The binder covers a surface of the bacterial large ribosomal subunit protein bL17 where strands bearing nonpolar side chains meet an arginine-bearing loop and flanking helices.

Target sequence: MRHRKVGRGLSRSPAHRRAVLRNLAISLIEHKGLITTVAKAKEVRPFVERILHFGKRGDLAARRHVLRLLPNKKAVGTLFHEIAPQLTNRPGGYTRIIRLGTRRGDGAEMAMLELVGYEGTLVKRQEKAKEEREKRKAEKKKKEEQKATQAGAAEE

Starting minibinder, 85 residues: GESPKERLIRVARRAARFKRENPYEMNPALLLALFQGVQDAIAAGVSPSEIDADDPDLRSALDQLADLLFDDSPEKKLADAILDQ

The predicted pose of the binder on its target:
């Protein structure tokens, strides 16, 4: 059985592999938890742990170094502003892999990769995301009410 | 049979119930089933407008799932499109 891996032009080039790892790391930093395969979670973990370790330094040199590894200003900002301050008293082990089970179809082992130090992170992030979505809805509703009021005044 | 849309709703209700009963726990099997349900709905061509956006169980489940998805993934795009209705 010649690996039955999906082999869809999957290149082993160092540049392509680094781009995949960077995208995973960016997404993990932004979401603090991410559904992916066990294989990808294990592969990205040492890269993410290294970046988080630099984040704990908090100085400008560390920020510049992380930006070279992760050329995404938003993710680097989130790392240094939000995540790293919560890691100061943790010597290592900033990530956890939770196995979700085997996906139907291709049988891939799925996992949730999450940042440690965010205990209850799933609940807290879901509450925050819900609040942001409700805020966007309220702002959209306000705009619609303001347009209706302005339209009525203009017709007068 | 059960359509992909009906399956997504059923799994979402189970996930929402679990969250109400266990707000600080995660059920790996339900999370995976919800993810697969969204994938199946995408494969079947289910559009956001076909789904009742005011269903509180569906909203709760999709909020949980969308937070764990890649920003540009088809799964997140469908979930967000439903939630933003």
């Amino acid at each position: 059985m010649r690996h039955r891996k999906v082999g869809r032009g999957l290149s082993r080039s160092p540049a392509h592999r680094r781009a995949v790892l960077r995208n995973l790391a960016i997404s993990l930093i932004e979401h603090k938890g991410l559904i992916t395969t066990v294989a990808k979670a294990k592969e990205v973990r040492p890269f993410v742990e290294r970046i988080l370790h630099f984040g704990k330094r908090g100085d400008l040199a560390a920020r510049r170094h992380v930006l070279r590894l992760l050329p995404n200003k938003k993710a680097v900002g989130t790392l240094f502003h939000e995540i790293a301050p919560q890691l100061t008293n943790r010597p290592g082990g900033y990530t956890r892999i939770i196995r979700l089970g085997t996906r139907r179809g291709d049988g891939a082992e799925m996992a949730m990769l999450e940042l440690v130090g965010y205990e209850g992170t799933l609940v807290k992030r879901q509450e925050k995301a819900k609040e942001e979505r409700e805020k966007r809805k309220a702002e959209k509703k306000k705009k619609e009410e303001q347009k209706a009021t302005q339209a009525g005044a203009a017709e007068e | 049979g059960e359509s992909p849309k009906e399956r997504l709703i059923r799994v979402a209700r189970r996930a929402a119930r679990f969250k109400r009963e266990n707000p600080y726990e995660m059920n790996p099997a339900l999370l995976l089933a919800l993810f697969q349900g969204v994938q199946d709905a995408i494969a079947a061509g289910v559009s956001p407008s076909e789904i009742d956006a005011d269903d509180p169980d569906l909203r709760s489940a999709l909020d949980q799932l969308a937070d764990l998805l890649f920003d540009d993934s088809p799964e997140k795009k469908l979930a967000d499109a439903i939630l933003d209705q």

All structures and binding outcomes here are computed predictions, not measurements. Each design mutates the incumbent, the best binder so far.

## Design 1

Binder Arg59 lies near the target's like-charged Lys137, while loop residues Pro23 and Leu69 only graze the target. Would Pro23Phe/Arg59Glu/Leu69Val be a step backward?

Yes, predicted binding worsens. Glu59 forms a salt bridge with Lys137, but Phe23 finds no lasting partner and Val69 stays peripheral. The loop mutations may cost more than the bridge returns.

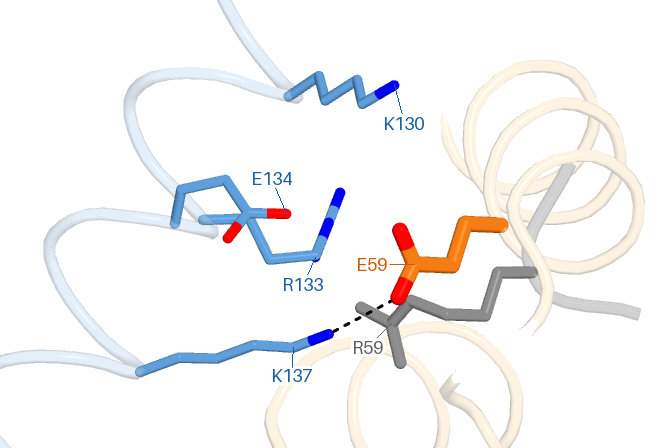
Arg59Glu near target Glu134 and Lys137, with the old side chain gray, the new one orange and target residues blue. Dashes in these pictures mark polar contacts in a single prediction; the text goes by what most predictions agree on, which may be fewer bonds.

## Design 2

Leu68, in binder helix 3, rests against target Gly33, Ile35 and Met112, sharing a backbone hydrogen bond with Ile35. If built, would Leu68Val beat the incumbent?

Probably not; it is predicted to fall far short, with no reliable bound arrangement. Shorter and branched near the backbone, valine may underfill this patch and disturb the hydrogen bond.

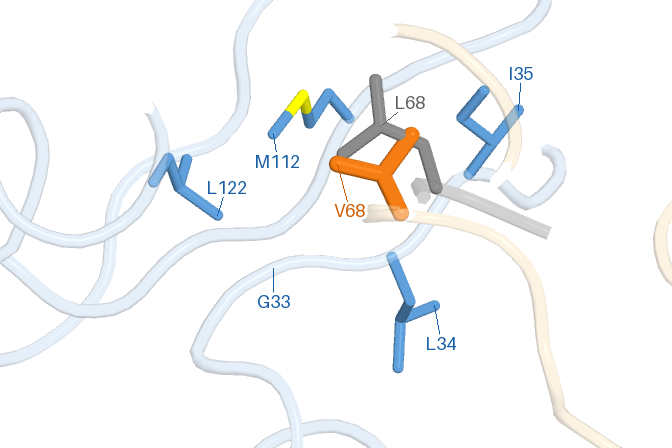
Leu68Val beside target Gly33, Ile35 and Met112.

## Design 3

Phe35, in binder helix 2, leans on target Met110. What does Phe35Tyr do to affinity?

It leaves predicted affinity about the same, and is not kept. Tyr35 touches target Ile35 as well as Met110, suggesting that either aromatic ring serves.

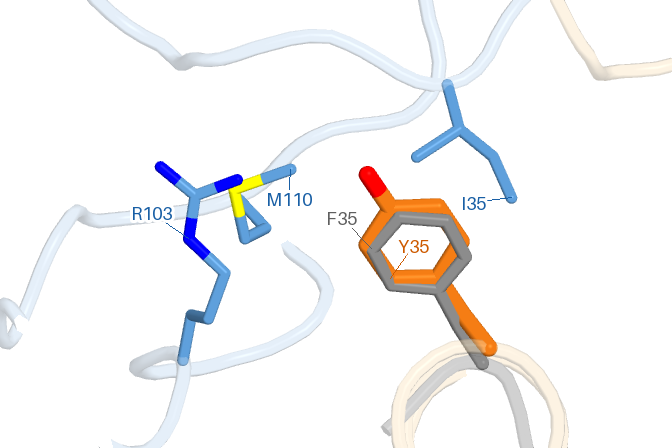
Phe35Tyr beside target Ile35, Arg103 and Met110.

## Design 4

Binder Asp40 pairs with target Arg104, Arg59 sits near target Lys137, and Leu68 covers the nonpolar strands. Does Asp40Leu/Arg59Tyr/Leu68Phe hurt binding?

Yes, it badly hurts predicted binding, and no dependable placement emerges. Removing a salt bridge or crowding the leucine's site could be responsible; these effects are not separated.

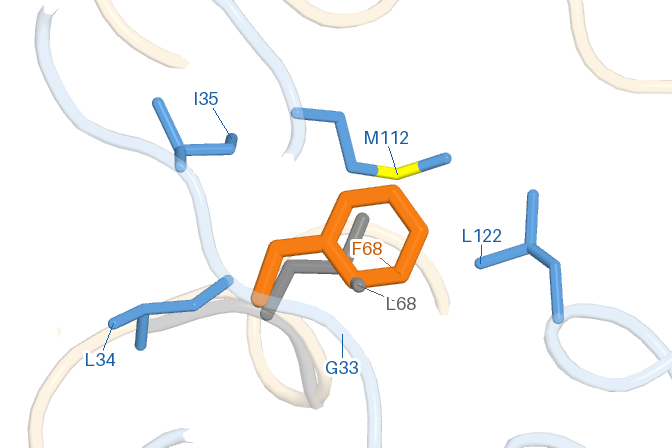
Leu68Phe, overlaid on the earlier design's pose, near target Gly33, Ile35 and Met112.

## Design 5

In binder helix 2, Leu31 touches target Ile35 and Leu100, and Gln36 touches target Arg104; Asp67 in helix 3 skims the surface. Does Leu31Tyr/Gln36Asn/Asp67Val leave the target bound more firmly?

Yes, more firmly in the prediction, making this the incumbent. Tyr31 lies against target Ile35 and Met112 and hydrogen-bonds to target Gln126, which Val67 also contacts. Asn36 meets target Arg103 and Arg104, hydrogen-bonding to the latter's backbone. Elsewhere, binder Arg59 gains a salt bridge to target Glu134. The added polar bonds plausibly help, though no single mutation can claim the gain.

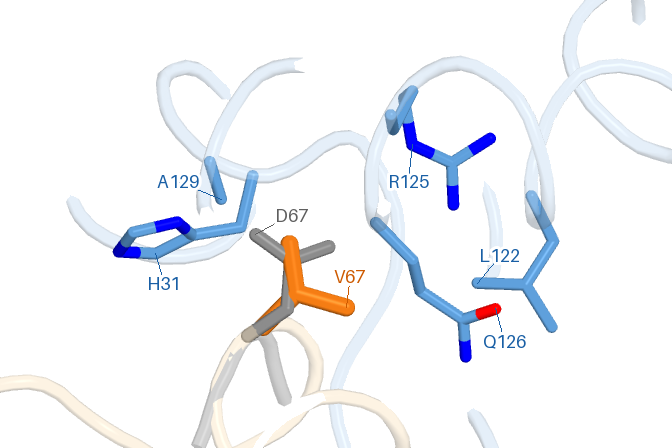
Asp67Val near target Arg125, Gln126 and Ala129.

## Design 6

Binder Asp63 now rests on target Lys130, and Asp80, in helix 4, forms a salt bridge with target Arg133. Would Asp63Thr/Asp80Lys compromise the binder's hold?

Yes, the predicted hold weakens sharply. Thr63 contacts target Ala129 and Lys130, but Lys80 scarcely reaches Arg133. Reversing the charge opposite an arginine is a likely cause, although threonine may also unsettle helix 3.

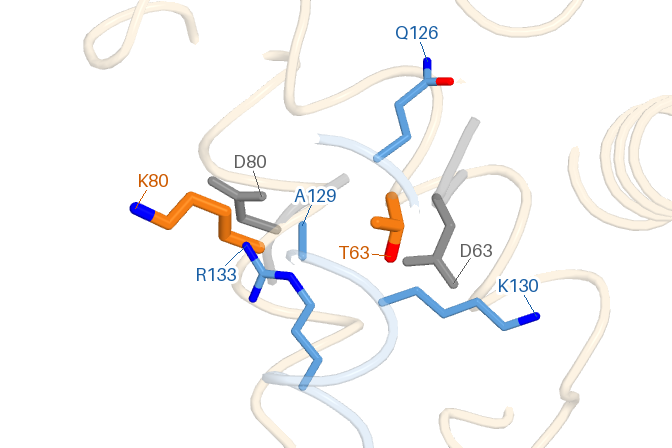
Asp63Thr/Asp80Lys near target Ala129, Lys130 and Arg133.

## Design 7

Binder Arg59 bridges to target Glu134 near Lys137, while Lys76 in helix 4 brushes target His31. Would Arg59Tyr/Lys76His be a step backward?

Yes, a large one in predicted binding, leaving the binder's placement uncertain. Tyrosine cannot keep the salt bridge, which may matter, but there are no trustworthy new contacts to inspect.

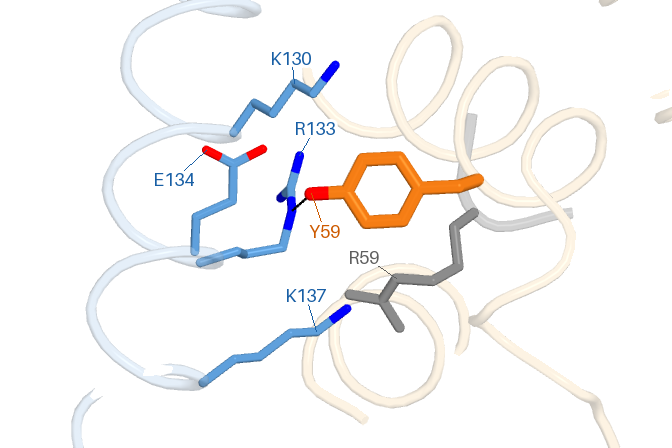
Arg59Tyr near target Glu134 and Lys137.

## Design 8

Phe70, in a binder loop, lies against target Asn23, Leu24 and Ser27. If built, would Phe70Pro outbind the incumbent?

Most likely, according to the prediction, and it is carried forward. Pro70 nestles against target Leu24 and Leu34. Its compact ring may suit these leucines while stiffening the loop after binder Leu68.

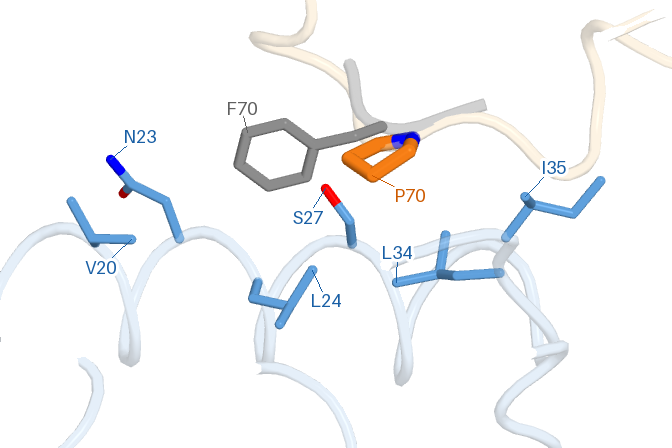
Phe70Pro beside target Asn23, Leu24, Ser27 and Leu34.

## Design 9

Binder Asp63 contacts target Lys130, and Leu83, in helix 4, contacts target Arg133. What does Asp63Asn/Leu83Glu do to affinity?

Computed affinity hardly moves, so the incumbent stays. Asn63 adds a hydrogen bond to the backbone of target Gln126, and Glu83 a salt bridge with Arg133. Such bonds may only repay the cost of displacing water.

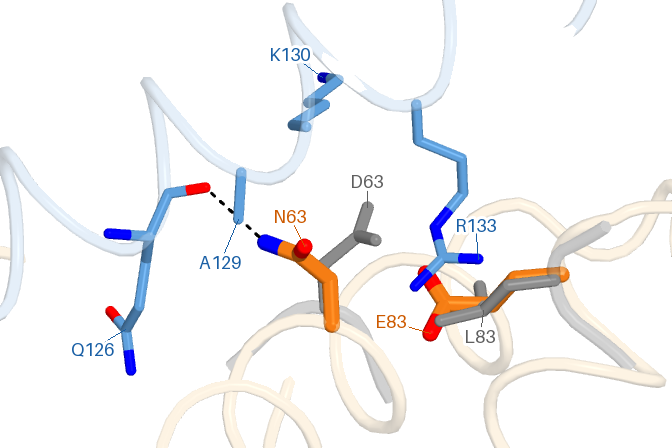
Asp63Asn/Leu83Glu near target Gln126, Lys130 and Arg133.

## Design 10

Gly37 in binder helix 2 grazes target Arg104, and loop residue Asp72 hydrogen-bonds to target Asn23. Does Gly37Glu/Asp72Thr hurt binding?

No, modelled binding is essentially unchanged, and neither mutation is kept. Glu37 gains a salt bridge with Arg104, while Thr72 touches Asn23 without the hydrogen bond. Gain and loss may cancel, or both may be minor.

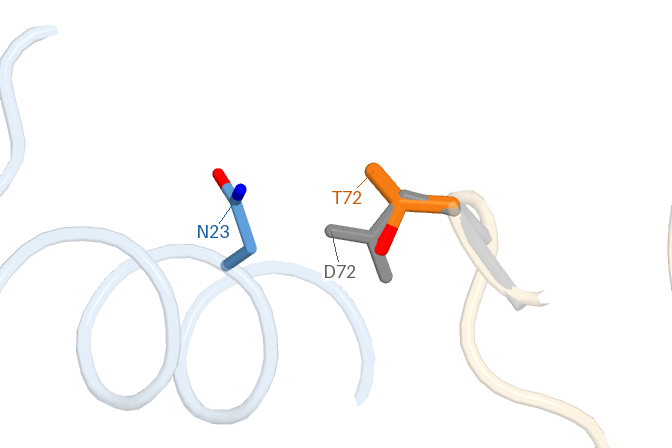
Asp72Thr beside target Asn23.

## Design 11

Binder Phe35 covers target Ile35 and Met110; Asn36 contacts target Arg103 and bonds to the Arg104 backbone. Does Phe35Leu/Asn36Gln hold the target more firmly than the incumbent?

No, less firmly, as modelled. Leu35 hardly reaches the ring's former partners, and Gln36 keeps only packing against Arg104. A smaller nonpolar group and an overlong amide could each loosen the fit.

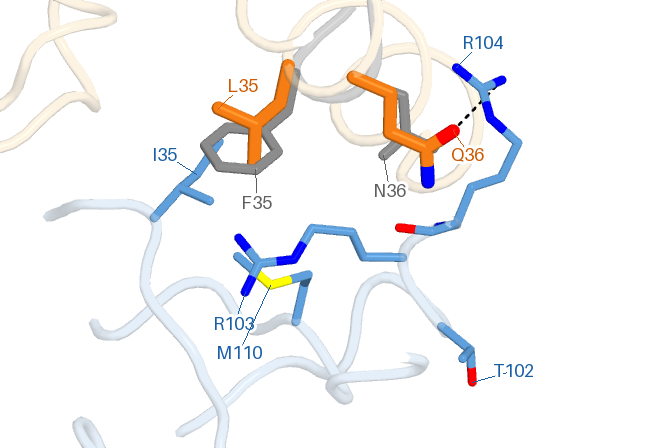
Phe35Leu/Asn36Gln near target Ile35, Arg103, Arg104 and Met110.

## Design 12

Asp63, in binder helix 3, sits against target Lys130. Would Asp63Glu compromise the hold?

Unlikely; the predicted hold stays about level, and the incumbent remains. Glu63 keeps that contact while approaching the target's like-charged Glu134, so the extra length seems tolerated but unhelpful.

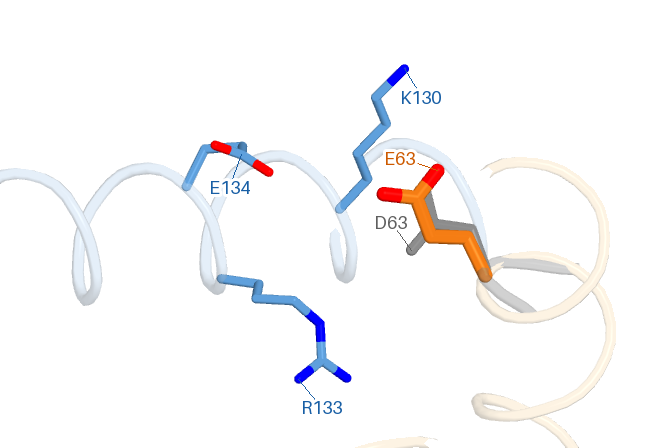
Asp63Glu near target Lys130, Arg133 and Glu134.

## Design 13

Leu32, in binder helix 2, fits against target Leu100, Gly101, Thr102 and Met110. Would Leu32Ala be a step backward?

Yes, predicted binding worsens greatly. Ala32 reaches only Leu100, and binder Tyr31 and Pro70 lose their respective contacts with target Ile35 and Leu24. Despite some new contacts elsewhere, the leucine's bulk appears necessary to seat the binder well.

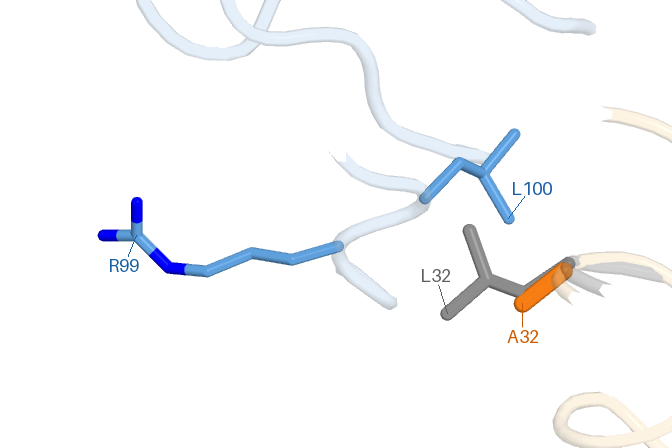
Leu32Ala, with the old binder overlaid on the new pose, near target Arg99 and Leu100.

## Design 14

Binder Leu32 still spans the patch between target Leu100 and Met110. If built, would Leu32Val beat the incumbent?

Probably not; its predicted binding falls short. Val32 also touches only Leu100, though the setback is smaller than with alanine. This site seems to require reach as well as nonpolar character.

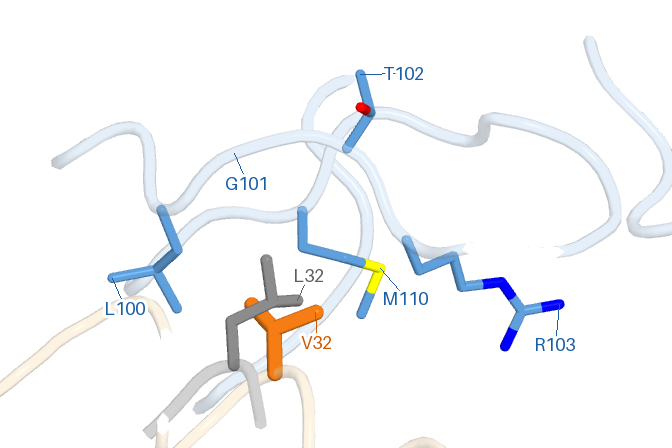
Leu32Val beside target Leu100, Gly101, Thr102 and Met110.

## Design 15

Binder Phe35 rests on target Ile35 and Met110, while Gln39, a helical turn away, brushes target Arg103 and Arg104. What does Phe35Tyr/Gln39Asp do to affinity?

It raises predicted affinity, giving a new incumbent. Tyr35 keeps the ring's contacts and adds packing and a hydrogen bond with Arg103, which Asp39 only grazes. Binder Asn36 gains a hydrogen bond to the backbone of target Thr102, while Leu32 loses contact with that residue. Since Phe35Tyr alone is neutral in the starting design, the gain may depend on Asp39's negative charge or the intervening mutations.

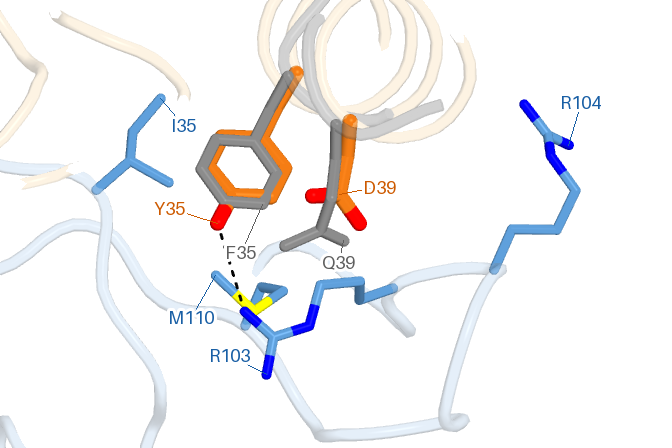
Phe35Tyr/Gln39Asp near target Ile35, Arg103, Arg104 and Met110.

## What the target wants

Design 15 is the best overall, carrying Leu31Tyr/Phe35Tyr/Gln36Asn/Gln39Asp/Asp67Val/Phe70Pro. It is predicted, with a confidently modelled interface, to bind far better than the start.

Its sequence: GESPKERLIRVARRAARFKRENPYEMNPALYLALYNGVDDAIAAGVSPSEIDADDPDLRSALDQLAVLLPDDSPEKKLADAILDQ

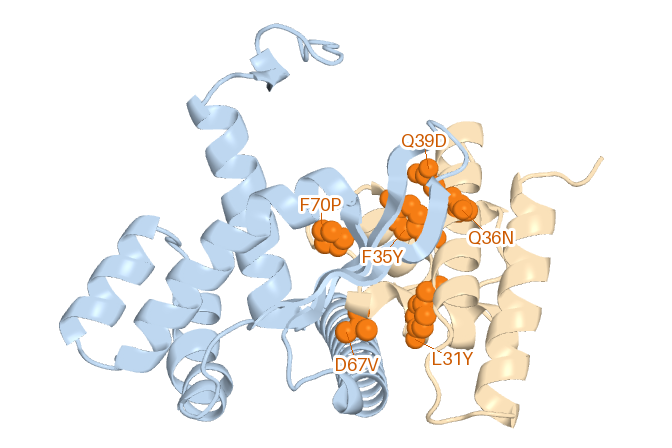
The final complex, with the target pale blue, the binder pale orange and mutated side chains as orange spheres.

The predictions favor leucines at binder positions 32 and 68 against the target's strands, and proline at 70 beside target Leu24 and Leu34. Around this core, they favor side chains that both pack and hydrogen-bond: Tyr31, Tyr35 and Asn36. These, like Val67 and Asp39, improve predicted binding only in the combinations tried.

They also favor keeping binder Asp40, Arg59 and Asp80 opposite target Arg104, Glu134 and Arg133, again on evidence from grouped mutations. They argue against shortening either core leucine, and more tentatively against enlarging position 68 or removing the ring at 35. Extra salt bridges at the rim do not reliably improve predicted binding.